# A minibinder on a Streptomyces dehydrogenase

The starting design is an 87-residue minibinder that lays a strand and a helix against a dehydrogenase from Streptomyces, shown here by a sequence that may be only part of the enzyme.

Target: MADWNTSDIPDQRGRVVVVTGANSGLGYVTARELARKGARVVLACRSEARGAEAGDRLAAELPGAEVELGRLDLGTSAP

Starting design: HSSYYVLSQRSRREGGPPHSMTVVVASEELFPIVIRLLILEFGDLARRFQRAAERAVREGRPVAVRVRRREDGETRYYEFTFARVPQ

Predicted starting complex, target first:
Amino acid sequence: MADWNTSDIPDQRGRVVVVTGANSGLGYVTARELARKGARVVLACRSEARGAEAGDRLAAELPGAEVELGRLDLGTSAP
Amino acid sequence: HSSYYVLSQRSRREGGPPHSMTVVVASEELFPIVIRLLILEFGDLARRFQRAAERAVREGRPVAVRVRRREDGETRYYEFTFARVPQ
Repeated sequence: MADWNTSDIPDQRGRVVVVTGANSGLGYVTARELARKGARVVLACRSEARGAEAGDRLAAELPGAEVELGRLDLGTSAP
Repeated sequence: HSSYYVLSQRSRREGGPPHSMTVVVASEELFPIVIRLLILEFGDLARRFQRAAERAVREGRPVAVRVRRREDGETRYYEFTFARVPQ
């Protein structure tokens, strides 16, 4: 029996995930694998260039994925 | 009550610039999936990550796991933080 892998991720349509630092590493993998399962992924990178780069990679790898560039404001959403 | 679930990773090579990433989900069911993706990258820390995430969700307080690893001939420092943030 194989251990858990990304193919075991259930359908994520209707879910939203926000990722910062998505241009490489764990951030990119998380964005990719959740987008592959239908989640809407918001890429909130500090560098617009690196955010667009990550978004372009995702769009090329996963045509039709819901990927959006934005700014994450969780730390400043409090009054 | 609703909550956001947060995984943060900060890392740096010794003497190098920091790198960080954060994943935020609004679903309690999605957070374990994010943890499993982390474990695929850091399998030797699986039990520590799972316990820290469980404590963070249960207690409503951030929990950190700090690690030093030797990678590619260089020492690398990691801090993983798990949190449940009430809306």

The binder's second strand, including Met21 to Val25, pairs with a target strand through backbone hydrogen bonds to target Val18 and Thr20. The binder's first helix covers target Trp4, Ile9 and Pro10, along with a target helix bearing Leu26, Thr30, Glu33 and Leu34. Binder Tyr4 reaches target Leu74.

All structures and binding changes described here come from computation, and none was confirmed by measurement. Mutations are always in the binder, and each variant is built on and compared with the running best, initially the starting design.

## 1. R36A+L37F

Binder Arg36 rests on target Trp4, while Leu37 touches target Trp4, Thr30 and Glu33. What does R36A+L37F do?

The variant ranks far lower, and no reliable complex is predicted. Alanine may leave the tryptophan less covered, or phenylalanine may be too bulky for leucine's place. The two effects cannot be separated.

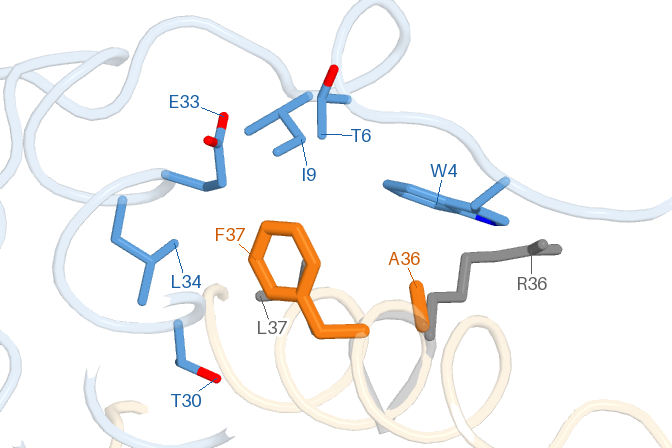
R36A+L37F near target Trp4, Thr30 and Glu33, with old side chains gray, new ones orange and target residues blue. In every panel, a dashed line is a polar contact in that particular model; the text counts only contacts that most of the models share.

## 2. T22S

Binder Thr22 lies against target Thr20 and hydrogen-bonds to it through the backbone. How does T22S, which removes a methyl group, fare?

It is strongly disfavored by the calculation. The binder shifts, Ser22 bonds to target Ser24 and the Gly21 backbone, and binder Val23 takes over the pairing with Thr20. Binder Met21 loses target Gly21 and Leu26. Threonine's branched side chain suits a strand better than serine's and probably helps hold the original alignment.

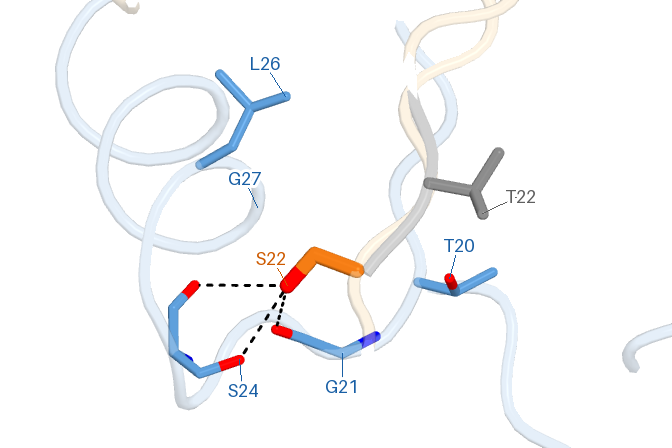
T22S near target Thr20, Gly21 and Ser24, with the old binder laid onto the new pose.

## 3. A26V+L37N

Binder Ala26, in a loop, only grazes target Val16, and Leu37 sits among target Trp4, Thr30 and Glu33. What follows from A26V+L37N?

The pair is predicted to be very damaging, leaving the binder's placement uncertain. Asparagine puts a polar amide where a hydrocarbon met the tryptophan, a plausible cost, although valine could also disturb the loop.

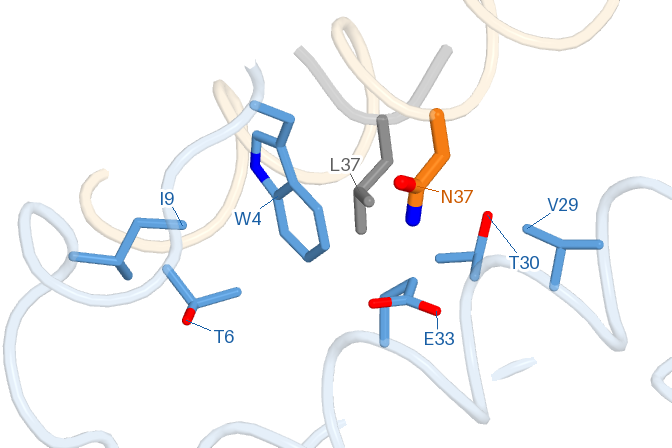
L37N among target Trp4, Ile9, Thr30 and Glu33.

## 4. T22S+V24T

Binder Thr22 pairs with target Thr20. Val24 pairs with target Val18 and touches target Leu72 and Leu74. Where does T22S+V24T rank?

It ranks far below the running best. Ser22 still hydrogen-bonds to target Thr20, but Thr24 loses the backbone pairing and both leucines, merely brushing the target strand. The strands appear to have loosened, though T22S was already very costly alone.

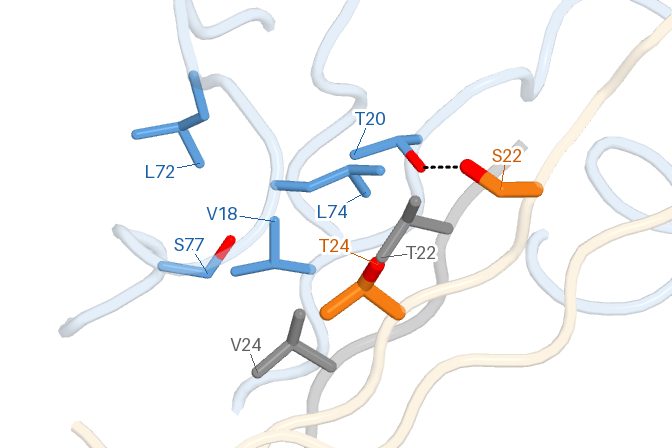
T22S+V24T beside target Val18, Thr20, Leu72 and Leu74.

## 5. R36S+L37K

Binder Arg36 and Leu37 share target Trp4, and Leu37 also meets target Thr30 and Glu33. What is the effect of R36S+L37K?

The calculation strongly disfavors it and gives no trustworthy binding geometry. Lysine could in principle pair with Glu33, but a charge in this partly nonpolar site, next to a much shorter serine, probably serves Trp4 poorly.

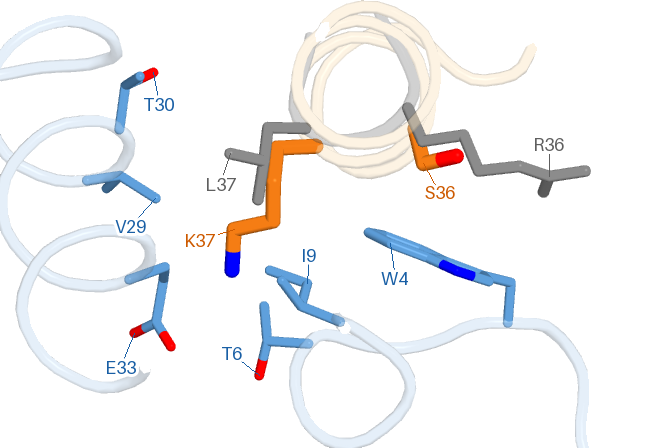
R36S+L37K near target Trp4, Thr30 and Glu33, with the variant laid onto the earlier design's pose.

## 6. V24T

Binder Val24 bonds to the backbone of target Val18 and nestles against target Leu72 and Leu74. What does V24T do by itself?

This variant ranks lower. Thr24 keeps the backbone bond but loses the leucines, and binder Tyr4 also leaves target Leu74. Threonine has nearly valine's shape, so the likely cost is a hydroxyl facing a hydrophobic patch.

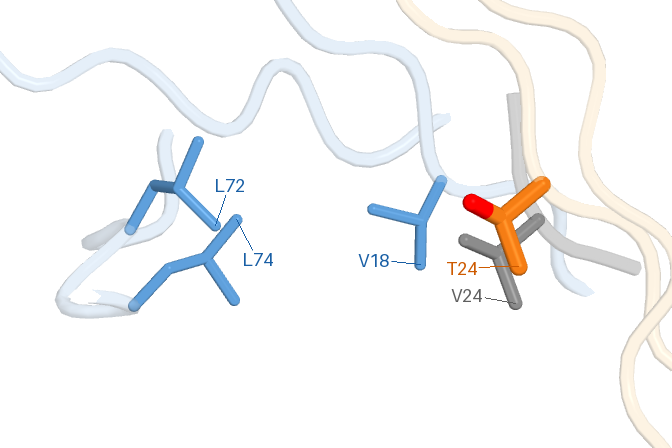
V24T with target Val18, Leu72 and Leu74.

## 7. V24K+S27V

Binder Val24 touches target Val18, Leu72 and Leu74, while Ser27 lies against target Arg15. How does V24K+S27V compare?

It is predicted to be severely damaging, and the model finds no dependable arrangement. A long, charged lysine seems ill suited to the leucine patch, in keeping with V24T. The share due to S27V is unknown.

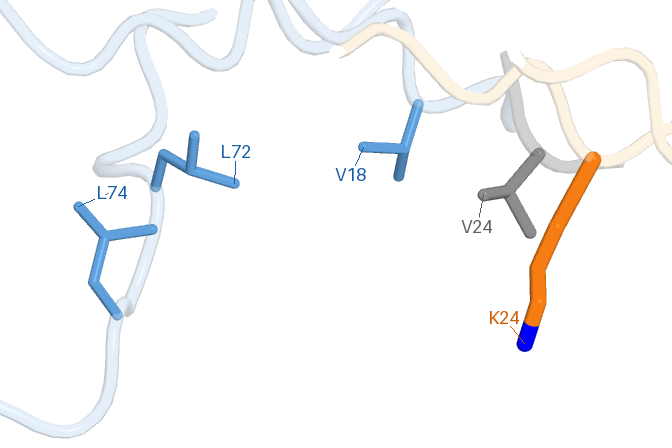
V24K facing target Val18, Leu72 and Leu74.

## 8. A26P

Binder Ala26 sits just past the paired strand, in faint contact with target Val16. What happens with A26P?

The variant ranks much lower. Pro26 makes fuller contact with Val16, and binder Leu30 gains target Gln12. However, Leu30 loses target Leu34, and binder Tyr4 and Val24 lose target Leu74. Proline's rigid backbone may reposition the strand and helix on either side, outweighing the local gain.

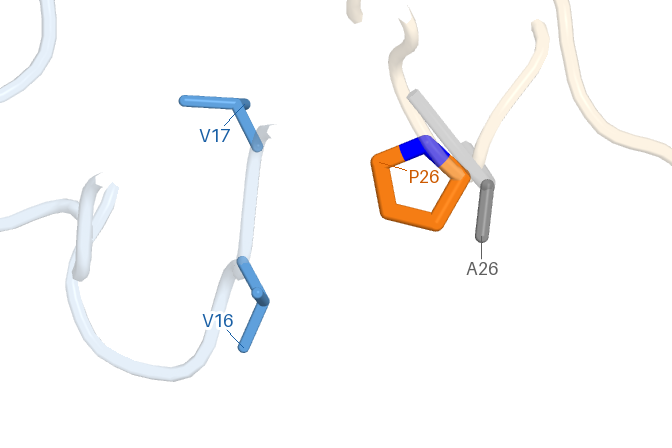
A26P next to target Val16 and Val17.

## 9. I33G

Binder Ile33 leans from the helix onto target Ile9 and Pro10. What does the calculation make of I33G?

It is heavily disfavored, with no credible complex. Glycine removes the side chain covering this nonpolar loop and also tends to destabilize helices. Either could explain the result.

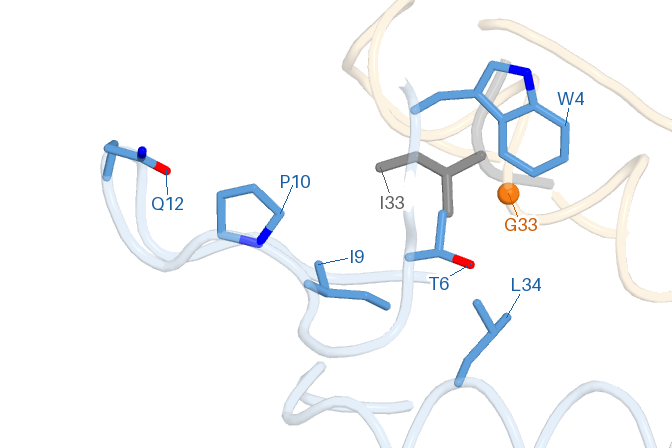
I33G near target Ile9, Pro10 and Leu34.

## 10. R36V+L40V

Binder Arg36 and Leu40, a helical turn apart, both contact target Trp4. What comes of R36V+L40V?

The pair ranks far lower, and the binder cannot be placed reliably. Valine is nonpolar, but it is shorter than either residue and less suited to helices, so reach and helix stability may both suffer.

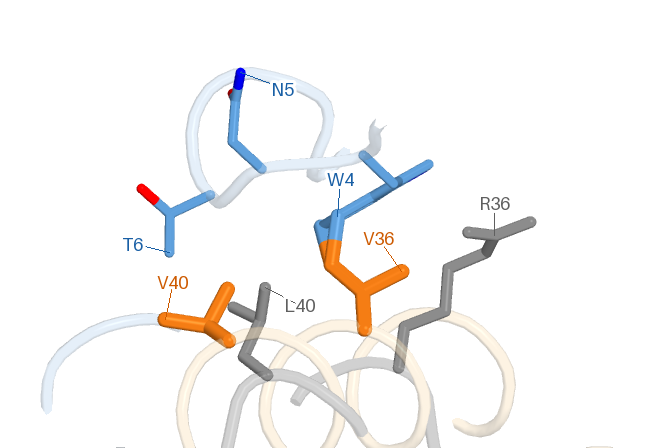
R36V+L40V around target Trp4, Asn5 and Thr6.

## 11. L30I+R36K

Binder Leu30 touches target Leu34, and Arg36 lies along target Trp4. How does L30I+R36K turn out?

It is predicted to be tolerated, ranking about level with the running best, and is not carried forward. Ile30 keeps Leu34 and adds target Arg15 and Val17, while Lys36 stays on Trp4, presumably because its long chain resembles arginine's. Elsewhere, binder Gln9 gains target Leu26 and Val23 bonds to target Thr20, but Tyr4 and Met21 lose contacts. These changes may roughly cancel.

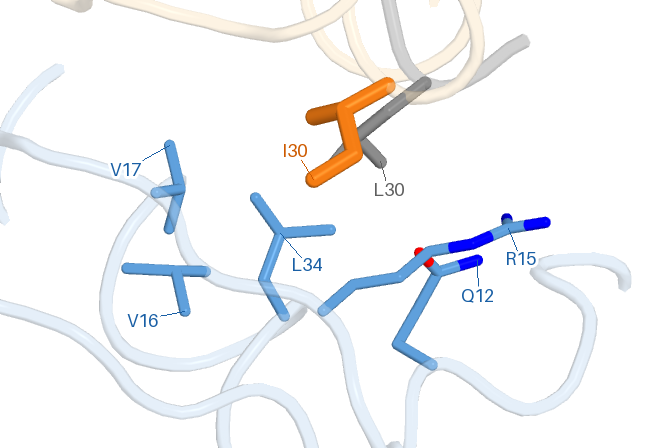
L30I among target Arg15, Val17 and Leu34.

## 12. I33H+L40S

Binder Ile33 covers target Ile9 and Pro10, and Leu40 meets target Trp4. What is predicted for I33H+L40S?

The calculation disfavors it sharply and yields no convincing bound structure. Both mutations put polar side chains against nonpolar surfaces, probably weakening the helix's hold, though neither is tested alone.

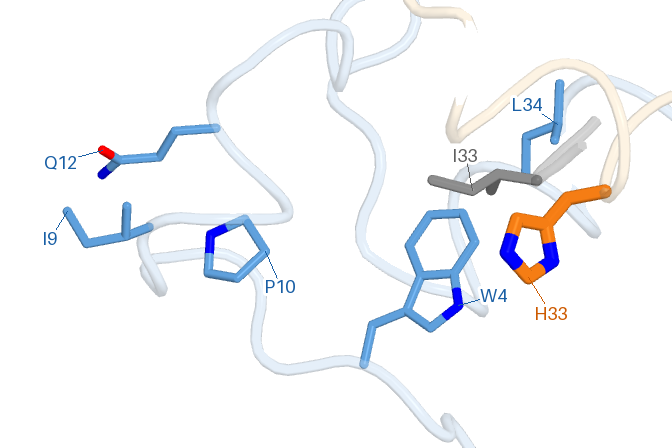
I33H near target Trp4, Ile9 and Pro10.

## 13. M21Y

Binder Met21 contacts target Gly21 and Leu26. Where does M21Y leave the design?

It ranks lower. Tyr21 only skims target Thr20 and Gly21, no longer reaching Leu26, and binder Val24 loses target Leu74. A rigid ring seems less able than flexible methionine to settle into this spot.

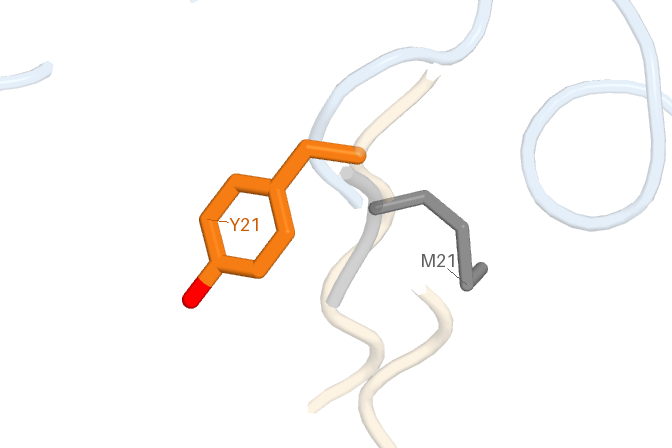
M21Y, with the old binder laid onto the new pose and no target residue close enough to be drawn.

## 14. Q9L

Binder Gln9, on the first strand, lightly brushes target Leu26. What does Q9L do?

The mutation is favored by the calculation, and this variant becomes the running best. Leu9 still makes only slight contact with Leu26, while binder Met21 trades target Gly21 for Gly27. A nonpolar neighbor may suit Leu26, or leucine may steady the binder's fold, but the contacts do not clearly explain the gain.

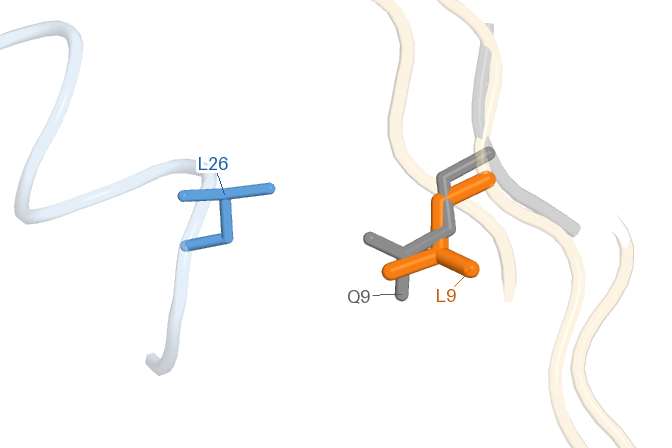
Q9L beside target Leu26.

## 15. L37Y+L40M

In the running best, now carrying Q9L, binder Leu37 touches target Trp4, Thr30 and Glu33, and Leu40 also touches Trp4. How does L37Y+L40M fare?

It is predicted to be highly damaging, with no well-defined complex. Methionine is a fairly mild replacement, so suspicion falls on the bulky tyrosine, echoing the Phe37 variant. Neither case isolates the ring's effect.

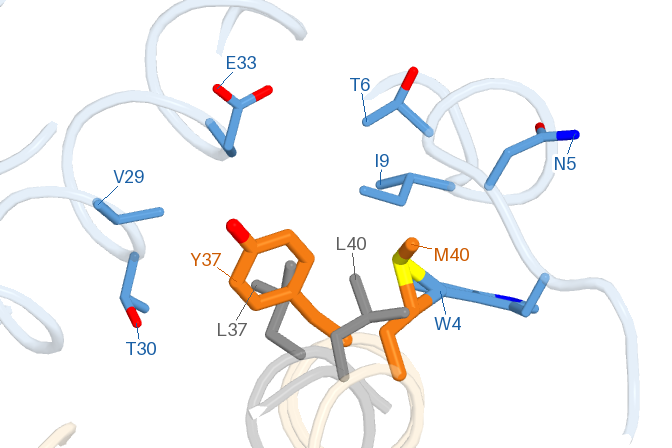
L37Y+L40M near target Trp4, Thr30 and Glu33.

## 16. T22Y+V24I

Binder Thr22 pairs with target Thr20. Val24 pairs with target Val18 and, in the running best, touches target Leu72. What follows from T22Y+V24I?

The variant ranks far lower. The backbone bonds survive and Tyr22 still lies against Thr20, but Ile24 loses Leu72. So small a change in contacts hardly explains the drop. Shape may matter at both positions as well as polarity.

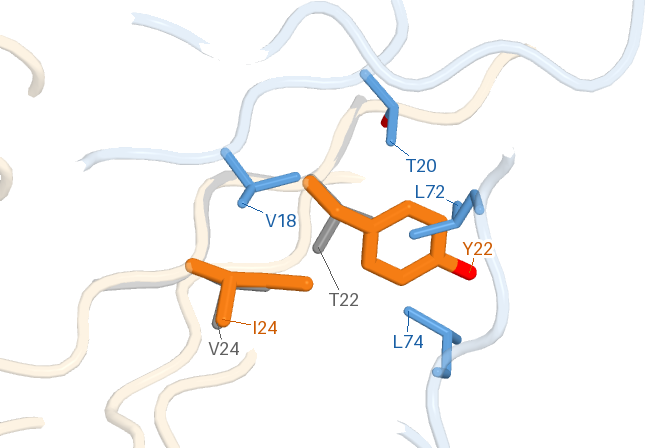
T22Y+V24I alongside target Val18, Thr20, Leu72 and Leu74.

## 17. L30M+L38A

Binder Leu30 rests against target Leu34, and Leu38 against target Leu26. What is the effect of L30M+L38A?

The pair is predicted to be advantageous and joins Q9L in the running best. Met30 keeps Leu34 and adds target Arg15, while Ala38 still touches Leu26. Binder Leu37 gains target Ile9 and Met21 regains target Gly21, although Ser27 leaves target Arg15 and Thr22 retains only its hydrogen bonds to target Thr20. Methionine's reach and alanine's small size may let the helix seat better, but neither can be credited alone.

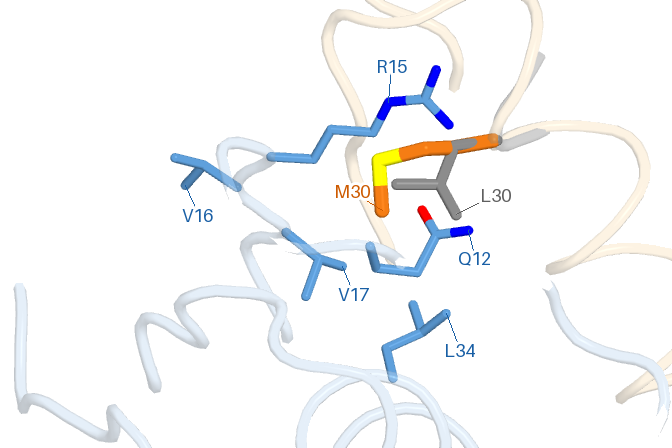
L30M among target Arg15, Val17 and Leu34.

## What this target wants from a binder

The best design overall is Q9L+L30M+L38A, which ranks higher than the start and has a confidently predicted interface.

Final design: HSSYYVLSLRSRREGGPPHSMTVVVASEEMFPIVIRLAILEFGDLARRFQRAAERAVREGRPVAVRVRRREDGETRYYEFTFARVPQ

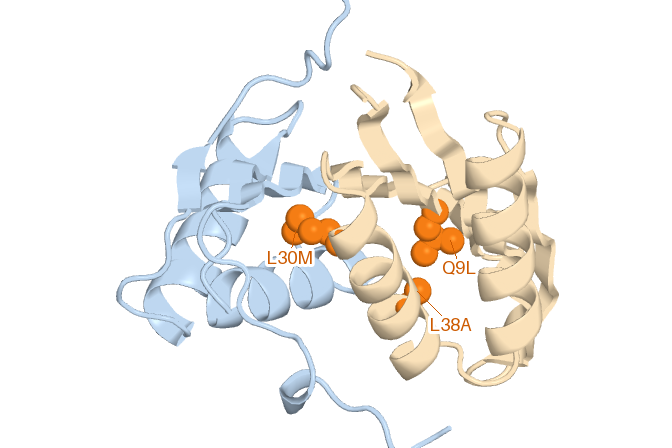
The final complex, with the target pale blue, the binder pale orange and side chains that differ from the start as orange spheres.

The predictions favor a binder strand paired with target Val18 and Thr20, with threonine at binder position 22 and valine at 24, facing the target's leucine patch. Flexible Met21 is preferred to tyrosine beside target Gly21 and Leu26. Binder Val23 and Val25, never mutated, cover target Val19 and Val17.

On the binder's helix, they favor Ile33 over target Ile9 and Pro10, and Leu37, Leu40 and a long side chain at 36, arginine or lysine, around target Trp4. Every variant changing 33, 37 or 40 ranks far lower, though most carry a second mutation. There is more freedom at binder position 30, where leucine, isoleucine and methionine all reach target Leu34. Near target Leu26, the favored design has leucine at 9 and, together with Met30, alanine at 38.

The calculations argue against polar or shortened side chains on the nonpolar patches at binder positions 24, 33, 37 and 40, aromatic rings at 21, 22 and 37, serine at 22 and proline at 26.